# Mutating a minibinder against a DUF4214 domain protein

The target was the DUF4214 domain-containing protein from *Cellulomonas cellasea*.

Target sequence: MIRESYERYLDREVDPGGLETWLAATGAGLQLLDLDAILVSSAEFRAGSDDRAWVTDVYEAVLERVPDAAEVDYWEGVLARGTGHADVARYFLHSPEHLTAVVEGLYVELLRRPADPSGRAHWVAALQAGMRLEALVAALVSSEEYRASSAS

Starting binder: SKSLEEIIEELKEKIIKVKKAIEIFKKNMGGTDIGKLMIRFLKEHLANLKEELKIAKEELAAQ

Backbone model:
Amino acid sequence: MIRESYERYLDREVDPGGLETWLAATGAGLQLLDLDAILVSSAEFRAGSDDRAWVTDVYEAVLERVPDAAEVDYWEGVLARGTGHADVARYFLHSPEHLTAVVEGLYVELLRRPADPSGRAHWVAALQAGMRLEALVAALVSSEEYRASSAS
Amino acid sequence: SKSLEEIIEELKEKIIKVKKAIEIFKKNMGGTDIGKLMIRFLKEHLANLKEELKIAKEELAAQ
């Protein structure tokens, strides 16, 4: 999960020292979604981009779509009024749109099928209520469906 | 099912662990942008745990 976040957002592997640090932070209660928010708000991800370019990059990296001009104008304005990049990033990573994509991705990866609507709604609500992403992964790999698919 | 006493002890243990981690990261990473955000977000988690502990203690006292 930490390695996947680095590949996705920074296009590189995490170094061994960085991995140990993130494991310690997540072990102390940092959510993996907040790790992602820190990465996309980092100087490395921003690479000197202005706020409009950064907002576009966050939409594309996190939500996997191109924002329209009104969406970019809105978030540029939020940043101009003093909201920090990390706080904006945190909003994106914890948004229902992103959480829906996260749940769908885990179902496809672990159960090799799309999430059913009730399963998707259940897990998105749990993540919004503060469920850790690691706990969702553990629930899916502990399921009878996962065990049945992996036993064959 | 966990008793309120078990929940309270688990929250106390989590609070100790988070406080220790924050102090270590302040020493080792407090000067970096990433480290500052880690510490900030862990402090938010600590505040939430303290609120959960307060609520659990109030519920135990009300029994």
């Amino acid at each position: 999960m930490i390695r996947e976040s680095y590949e996705r957002y920074l296009d590189r592997e995490v170094d061994p020292g960085g991995l140990e640090t993130w494991l310690a932070a997540t072990g102390a209660g940092l959510q993996l979604l907040d790790l992602d928010a820190i990465l996309v708000s980092s100087a490395e991800f921003r690479a000197g981009s202005d706020d409009r370019a950064w907002v576009t990059d966050v939409y594309e990296a996190v939500l996997e779509r191109v924002p329209d001009a009104a969406e970019v104008d809105y978030w540029e304005g939020v940043l101009a009024r003093g909201t920090g990049h990390a706080d904006v990033a945190r909003y994106f990573l914890h948004s229902p749109e992103h959480l829906t994509a996260v749940v769908e991705g885990l179902y496809v990866e672990l159960l090799r099928r799309p999430a059913d609507p009730s399963g998707r709604a259940h897990w998105v609500a749990a993540l919004q209520a503060g469920m850790r992403l690691e706990a969702l992964v553990a629930a899916l790999v502990s399921s009878e469906e996962y065990r049945a698919s992996s036993a064959s | 099912s966990k008793s309120l006493e078990e929940i309270i002890e688990e929250l106390k243990e989590k609070i100790i662990k988070v406080k220790k981690a924050i102090e270590i990261f302040k020493k080792n990473m407090g000067g970096t942008d990433i480290g500052k955000l880690m510490i900030r977000f862990l402090k938010e988690h600590l505040a939430n745990l303290k609120e959960e502990l307060k609520i659990a203690k109030e519920e135990l006292a009300a029994q």

Every structure and binding effect described here was predicted by computer, so each is a plausible estimate and none a measurement.

## The face of binder helix 2

H45N was inferior to the starting design by the score. The binder's His45 had rested against Gly29 in a target loop, whereas Asn45 hydrogen-bonded to that glycine's backbone. The new bond apparently did not make up for the lost ring, and the starting design remained the incumbent.

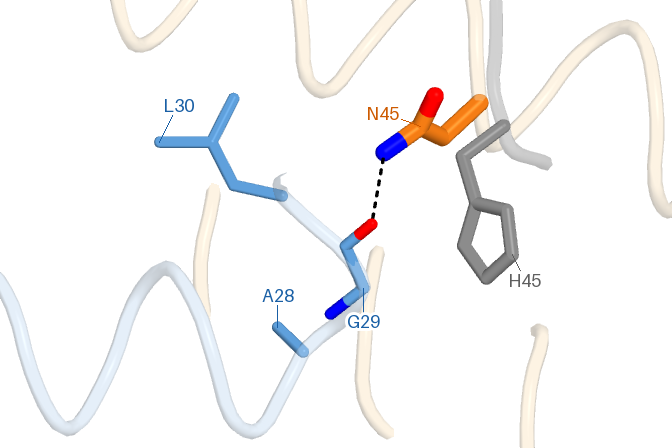
H45N beside target Ala28, Gly29 and Leu30, with the old side chain gray, the new one orange and target residues blue. Only one of the repeated predictions is pictured each time, with dashes for its possible hydrogen bonds; a bond that most other predictions lack is treated as absent in the text.

With L42F, the variant was far inferior. Binder Leu42 had nestled against target Ala28 and Leu30, but with phenylalanine the complex could not be modelled with confidence. The rigid, larger ring may have been too much for that space.

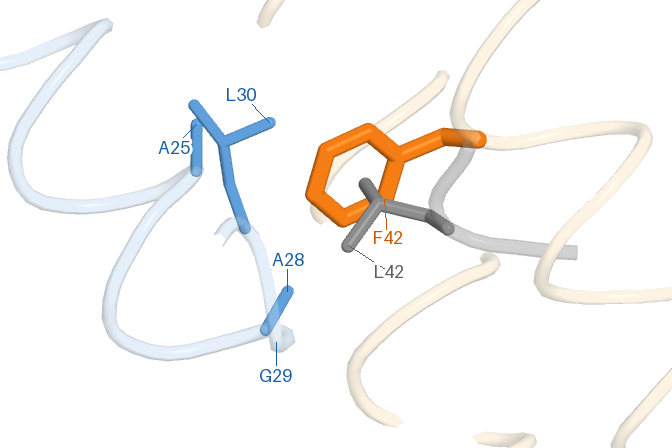
L42F with target Ala25, Ala28, Gly29 and Leu30.

M38D also proved far inferior by the score. Binder Met38 had lain across target Thr21, Trp22 and Ala25. Asp38 touched the target's Trp22 and Ile38, while binder Phe25 lost its hold on target Ala24 and Ala25. Burying a carboxylate among nonpolar groups strips away its water, a likely cost here.

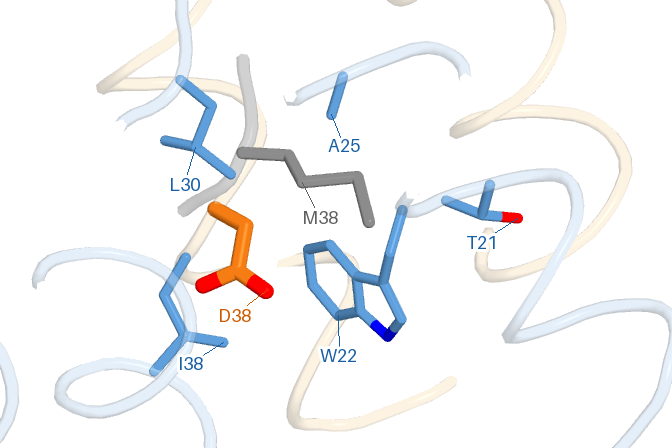
M38D with target Thr21, Trp22, Ala25, Leu30 and Ile38.

The pair L37Y and F41I gave a far inferior variant. Binder Leu37 had contacted target Ile38 and Ala86, and binder Phe41 had spanned target Leu30, Asp34, Ile38 and Arg90. No reliable placement emerged after the change. Either the bulkier tyrosine or the loss of the broad phenyl ring could have been responsible.

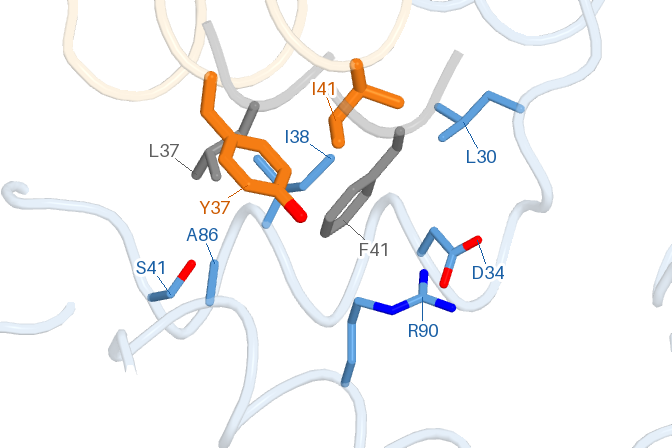
L37Y and F41I with target Leu30, Asp34, Ile38, Ala86 and Arg90.

## Helix 1 and the start of helix 2

A21S left the score about level, and was not kept. Binder Ala21 had only grazed target Ala28, and Ser21 grazed both Ala24 and Ala28. So peripheral a position presumably had room for a small hydroxyl but little use for it.

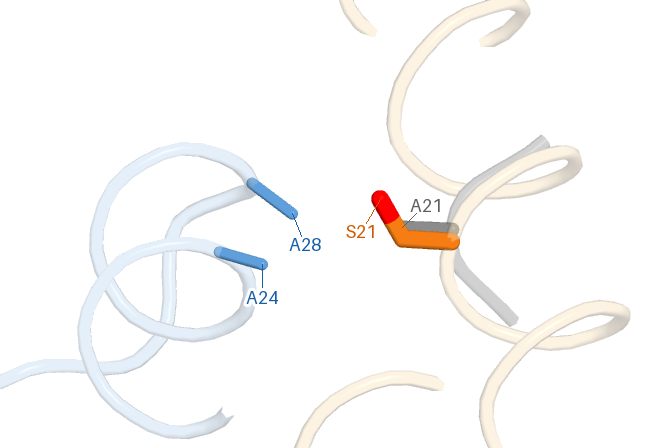
A21S near target Ala24 and Ala28.

Together, V18A and I34M were superior by the score, and this variant became the incumbent. Binder position 18 just brushed target Ala28 both before and after. Binder Ile34 had touched target Trp22, Ile38 and Ser42, whereas Met34 held only Ile38, and binder Lys17 gained contact with target Ala28. These contacts did not clearly explain the gain, and neither mutation could be credited alone.

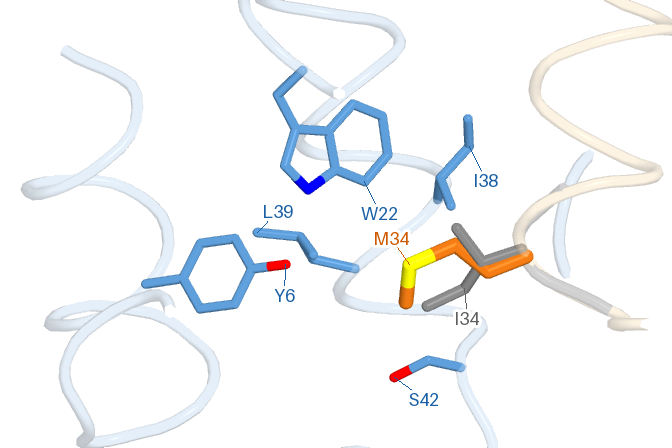
I34M with target Trp22, Ile38, Leu39 and Ser42.

## Helix 2 and its surroundings

Against the new incumbent, E44H was far inferior. Binder Glu44 had formed a salt bridge with target Arg90. His44 still lay against the arginine, but a mostly neutral ring could not supply the same charge pairing, which probably accounted for the drop.

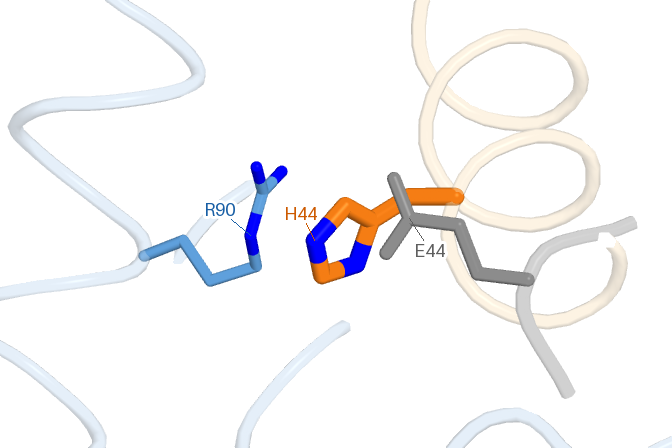
E44H beside target Arg90.

The score placed M38F far below the incumbent. Phe38 kept the methionine's contacts with target Thr21, Trp22 and Ala25 and added target Leu35 and Ile38. However, binder Lys17 lost its hydrogen bond to the target's Gly27 backbone, and both it and binder Leu42 left target Ala28. The ring may have acted as a wedge, gaining local contact at its neighbours' expense.

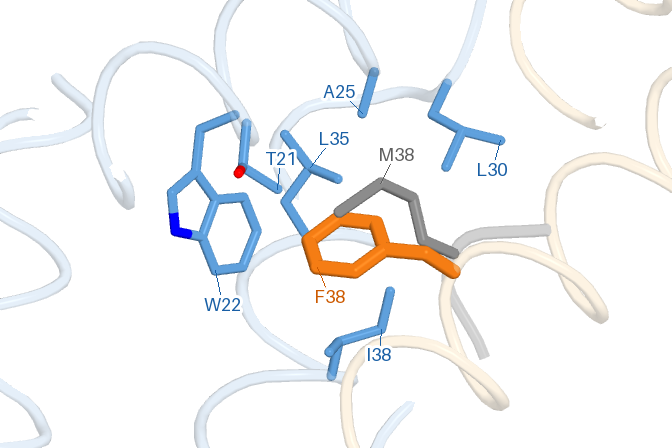
M38F with target Thr21, Trp22, Ala25, Leu35 and Ile38.

Combining A18L with R40T produced a far inferior variant. Binder Leu18 pressed on target Ala28 more fully than alanine had, while binder Lys17 lost its contacts with target Gly27 and Ala28. Binder Arg40 had made a salt bridge to target Asp87, but Thr40 found no lasting partner. Crowding, the missing charge or both may have mattered.

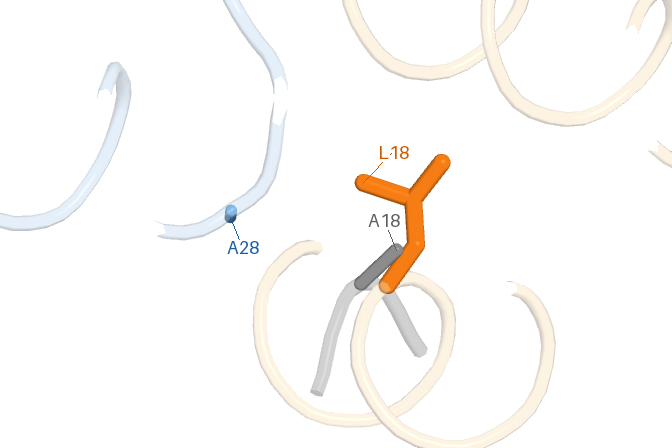
A18L beside target Ala28.

R40G alone was far inferior by the score. The bridge to target Asp87 vanished, and binder Leu37 lost target Ala86. Although Arg40 had sat near the like-charged target Arg90, its bridge seemed to outweigh that repulsion. Glycine may also have loosened the helix, but the threonine variant had lost the same bridge.

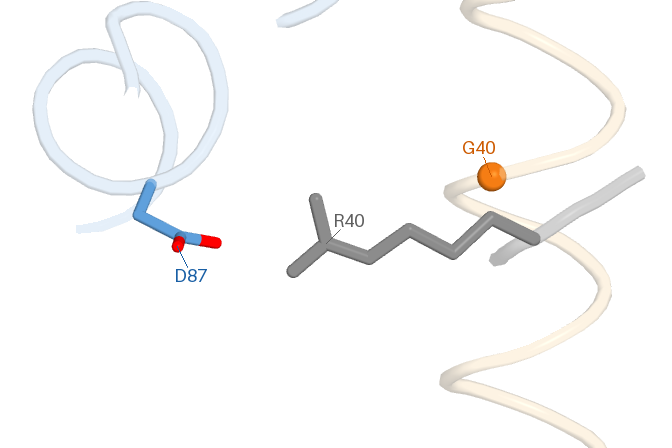
R40G beside target Asp87.

M34F came out inferior to the incumbent. Where binder Met34 had touched target Ile38, Phe34 reached Trp22, Ile38, Leu39 and Ser42. Wider contact therefore did not predict better binding; perhaps a flexible chain suited this hollow better than a stiff ring.

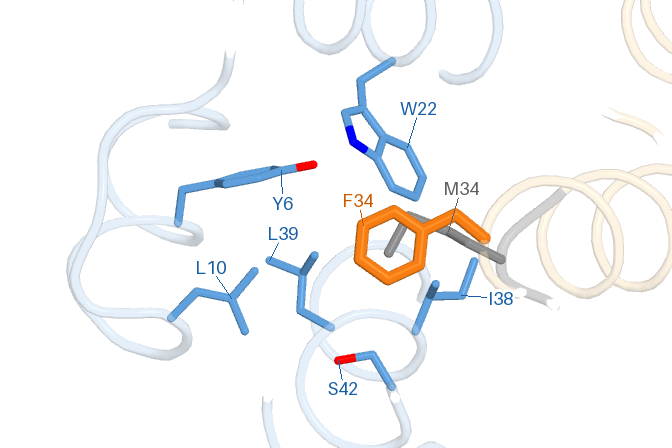
M34F with target Trp22, Ile38, Leu39 and Ser42.

E44K yielded a far inferior variant. In place of the salt bridge to target Arg90, binder Lys44 made only glancing contact with target Asp87 and Arg90. Taken with the histidine result, this suggested that the position needed a negative charge.

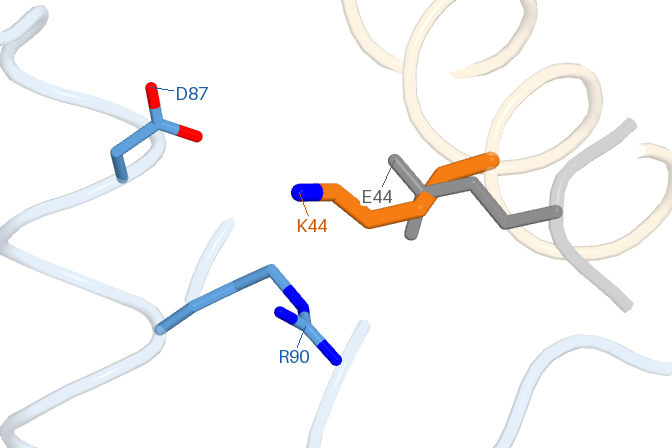
E44K with target Asp87 and Arg90.

## Where both helices met the target

M38G was superior by the score and became the incumbent. Binder Gly38 gave up the methionine's contacts with target Thr21, Trp22 and Ala25, and scarcely reached target Ile38. In helix 1, binder Ala21 gained target Ala24, and binder Ile24 gained target Thr21 and Ala24, although the bond from binder Lys17 to target Gly27 was lost. Removing the side chain plausibly let helix 1 settle differently, without the buried charge of aspartate or the bulk of phenylalanine.

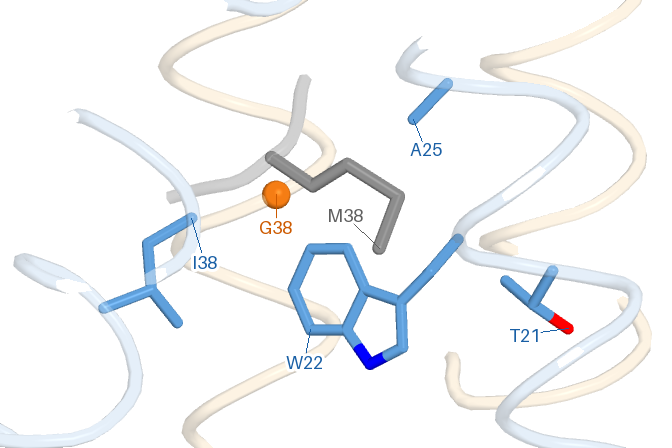
M38G with target Thr21, Trp22, Ala25 and Ile38.

I24L with E44W was inferior to this incumbent. Binder Leu24 kept target Thr21 but exchanged target Ala24 for Glu20. Binder Trp44 leaned on target Arg90 without a salt bridge, and binder Met34 lost target Ile38 and Ser42. The missing charge fitted the earlier results at position 44, though the leucine's share could not be separated.

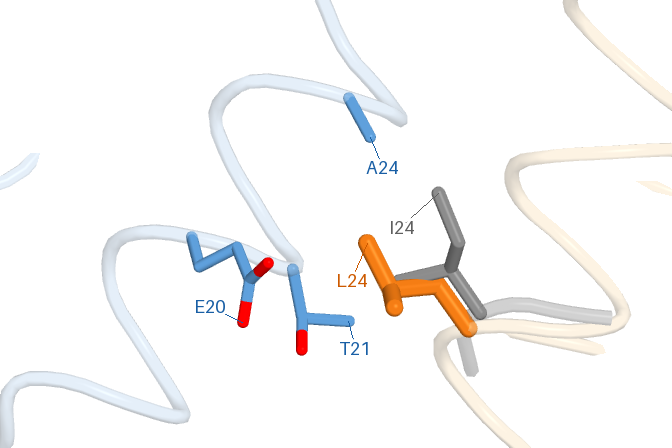
I24L with target Glu20, Thr21 and Ala24.

By the score, M34E plus H45N was far inferior. In the incumbent, binder Met34 now touched target Trp22, Ile38, Leu39 and Ser42; Glu34 lost that packing and sat near the target's own Glu44, a like charge. Binder Asn45 kept the histidine's hydrogen bond to the target's Ala28 backbone but lost contact with Gly29. Both mutations may have hurt, since H45N had already been inferior alone.

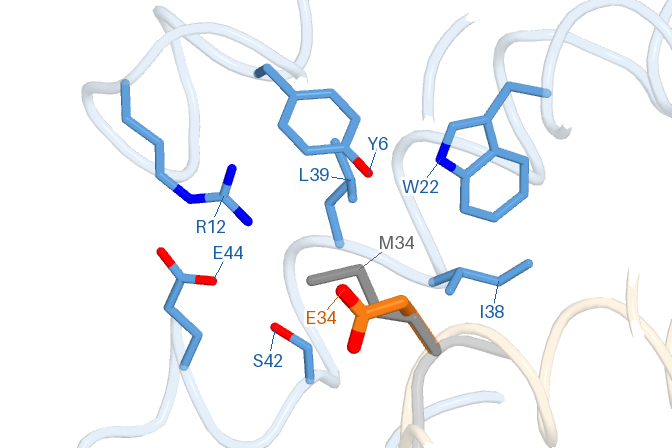
M34E with target Trp22, Ile38, Leu39, Ser42 and Glu44.

## Helix 1 along the target's Thr21 to Ala28 stretch

The variant carrying F25H and M29L was inferior by the score. Binder His25 kept the phenylalanine's contacts with target Thr21 and Trp22 but lost Ala25. Binder Leu29 touched target Thr21 and Trp22, as methionine had. A polar ring may have suited this largely nonpolar patch poorly, although the branched leucine could also have contributed.

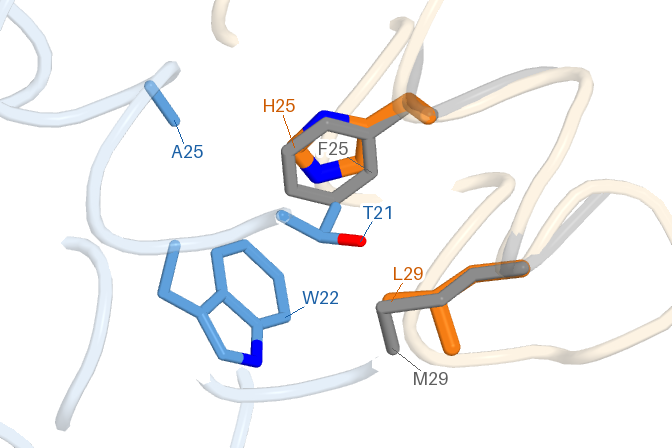
F25H and M29L with target Thr21, Trp22 and Ala25.

F25V proved superior and took over as the incumbent. Binder Val25 touched only target Thr21, giving up Trp22 and Ala25. Meanwhile, binder Lys17 regained its hydrogen bond to the target's Gly27 backbone, and binder Leu42 gained contact with target Leu30. Unlike histidine, valine was both compact and nonpolar, which may have let the binder seat better along this stretch.

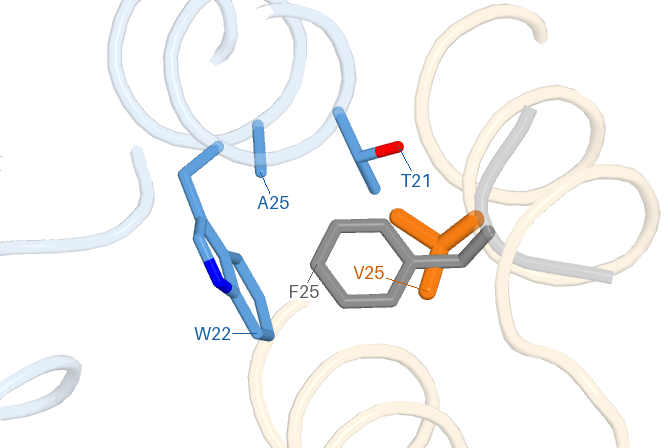
F25V with target Thr21, Trp22 and Ala25.

A18G scored about the same as the incumbent and was not adopted. Both alanine and glycine at binder position 18 merely skimmed target Ala28. Elsewhere, binder Asn28 gained a hydrogen bond to target Glu20 while binder Leu42 lost target Leu30. The alanine's methyl group apparently added little.

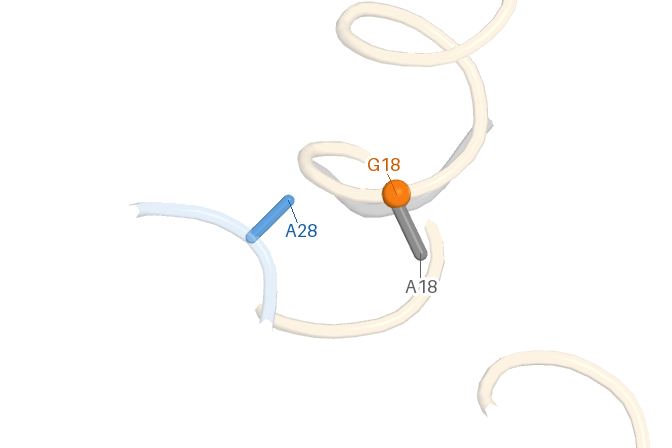
A18G beside target Ala28.

## The interface as a whole

The best design carried V18A, F25V, I34M and M38G. It was far superior to the start by the score, and its interface was predicted with confidence.

Final binder: SKSLEEIIEELKEKIIKAKKAIEIVKKNMGGTDMGKLGIRFLKEHLANLKEELKIAKEELAAQ

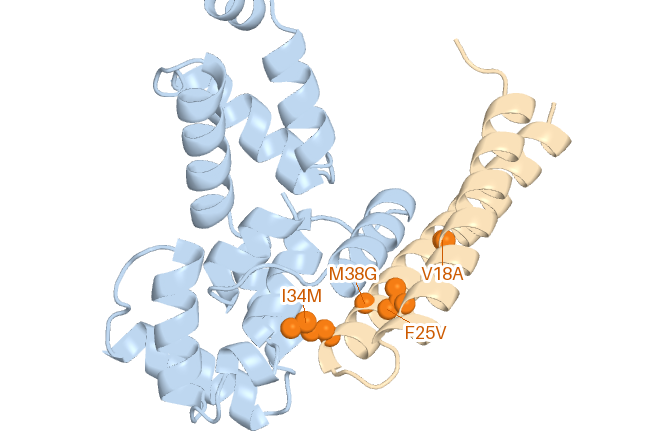
The final complex, with the target pale blue, the binder pale orange and side chains that differ from the start as orange spheres.

The predictions favored a nonpolar core on binder helix 2. Met34 lay against target Ile38, Leu39 and Ser42, Leu37 against target Ile38 and Ala86, Phe41 across target Leu30, Asp34, Ile38 and Arg90, and Leu42 against target Ala25 and Leu30. Binder positions 37 and 41 were only tested together, so their separate needs remained uncertain.

Around that core, the predictions favored a positive side chain at binder position 40 for target Asp87, a negative one at 44 for target Arg90, and histidine at 45 for the target's Ala28 and Gly29. On helix 1, Lys17 bonded to the target's Gly27 backbone, while Ile24, Val25, Asn28 and Met29 together covered target Thr21, Trp22 and Ala24. Less bulk was favored in two places, with glycine at binder position 38 and valine at 25.

The changes to avoid, on these predictions, were phenylalanine at binder positions 34, 38 or 42, an acid at 38 and probably at 34, and the loss of either salt bridge.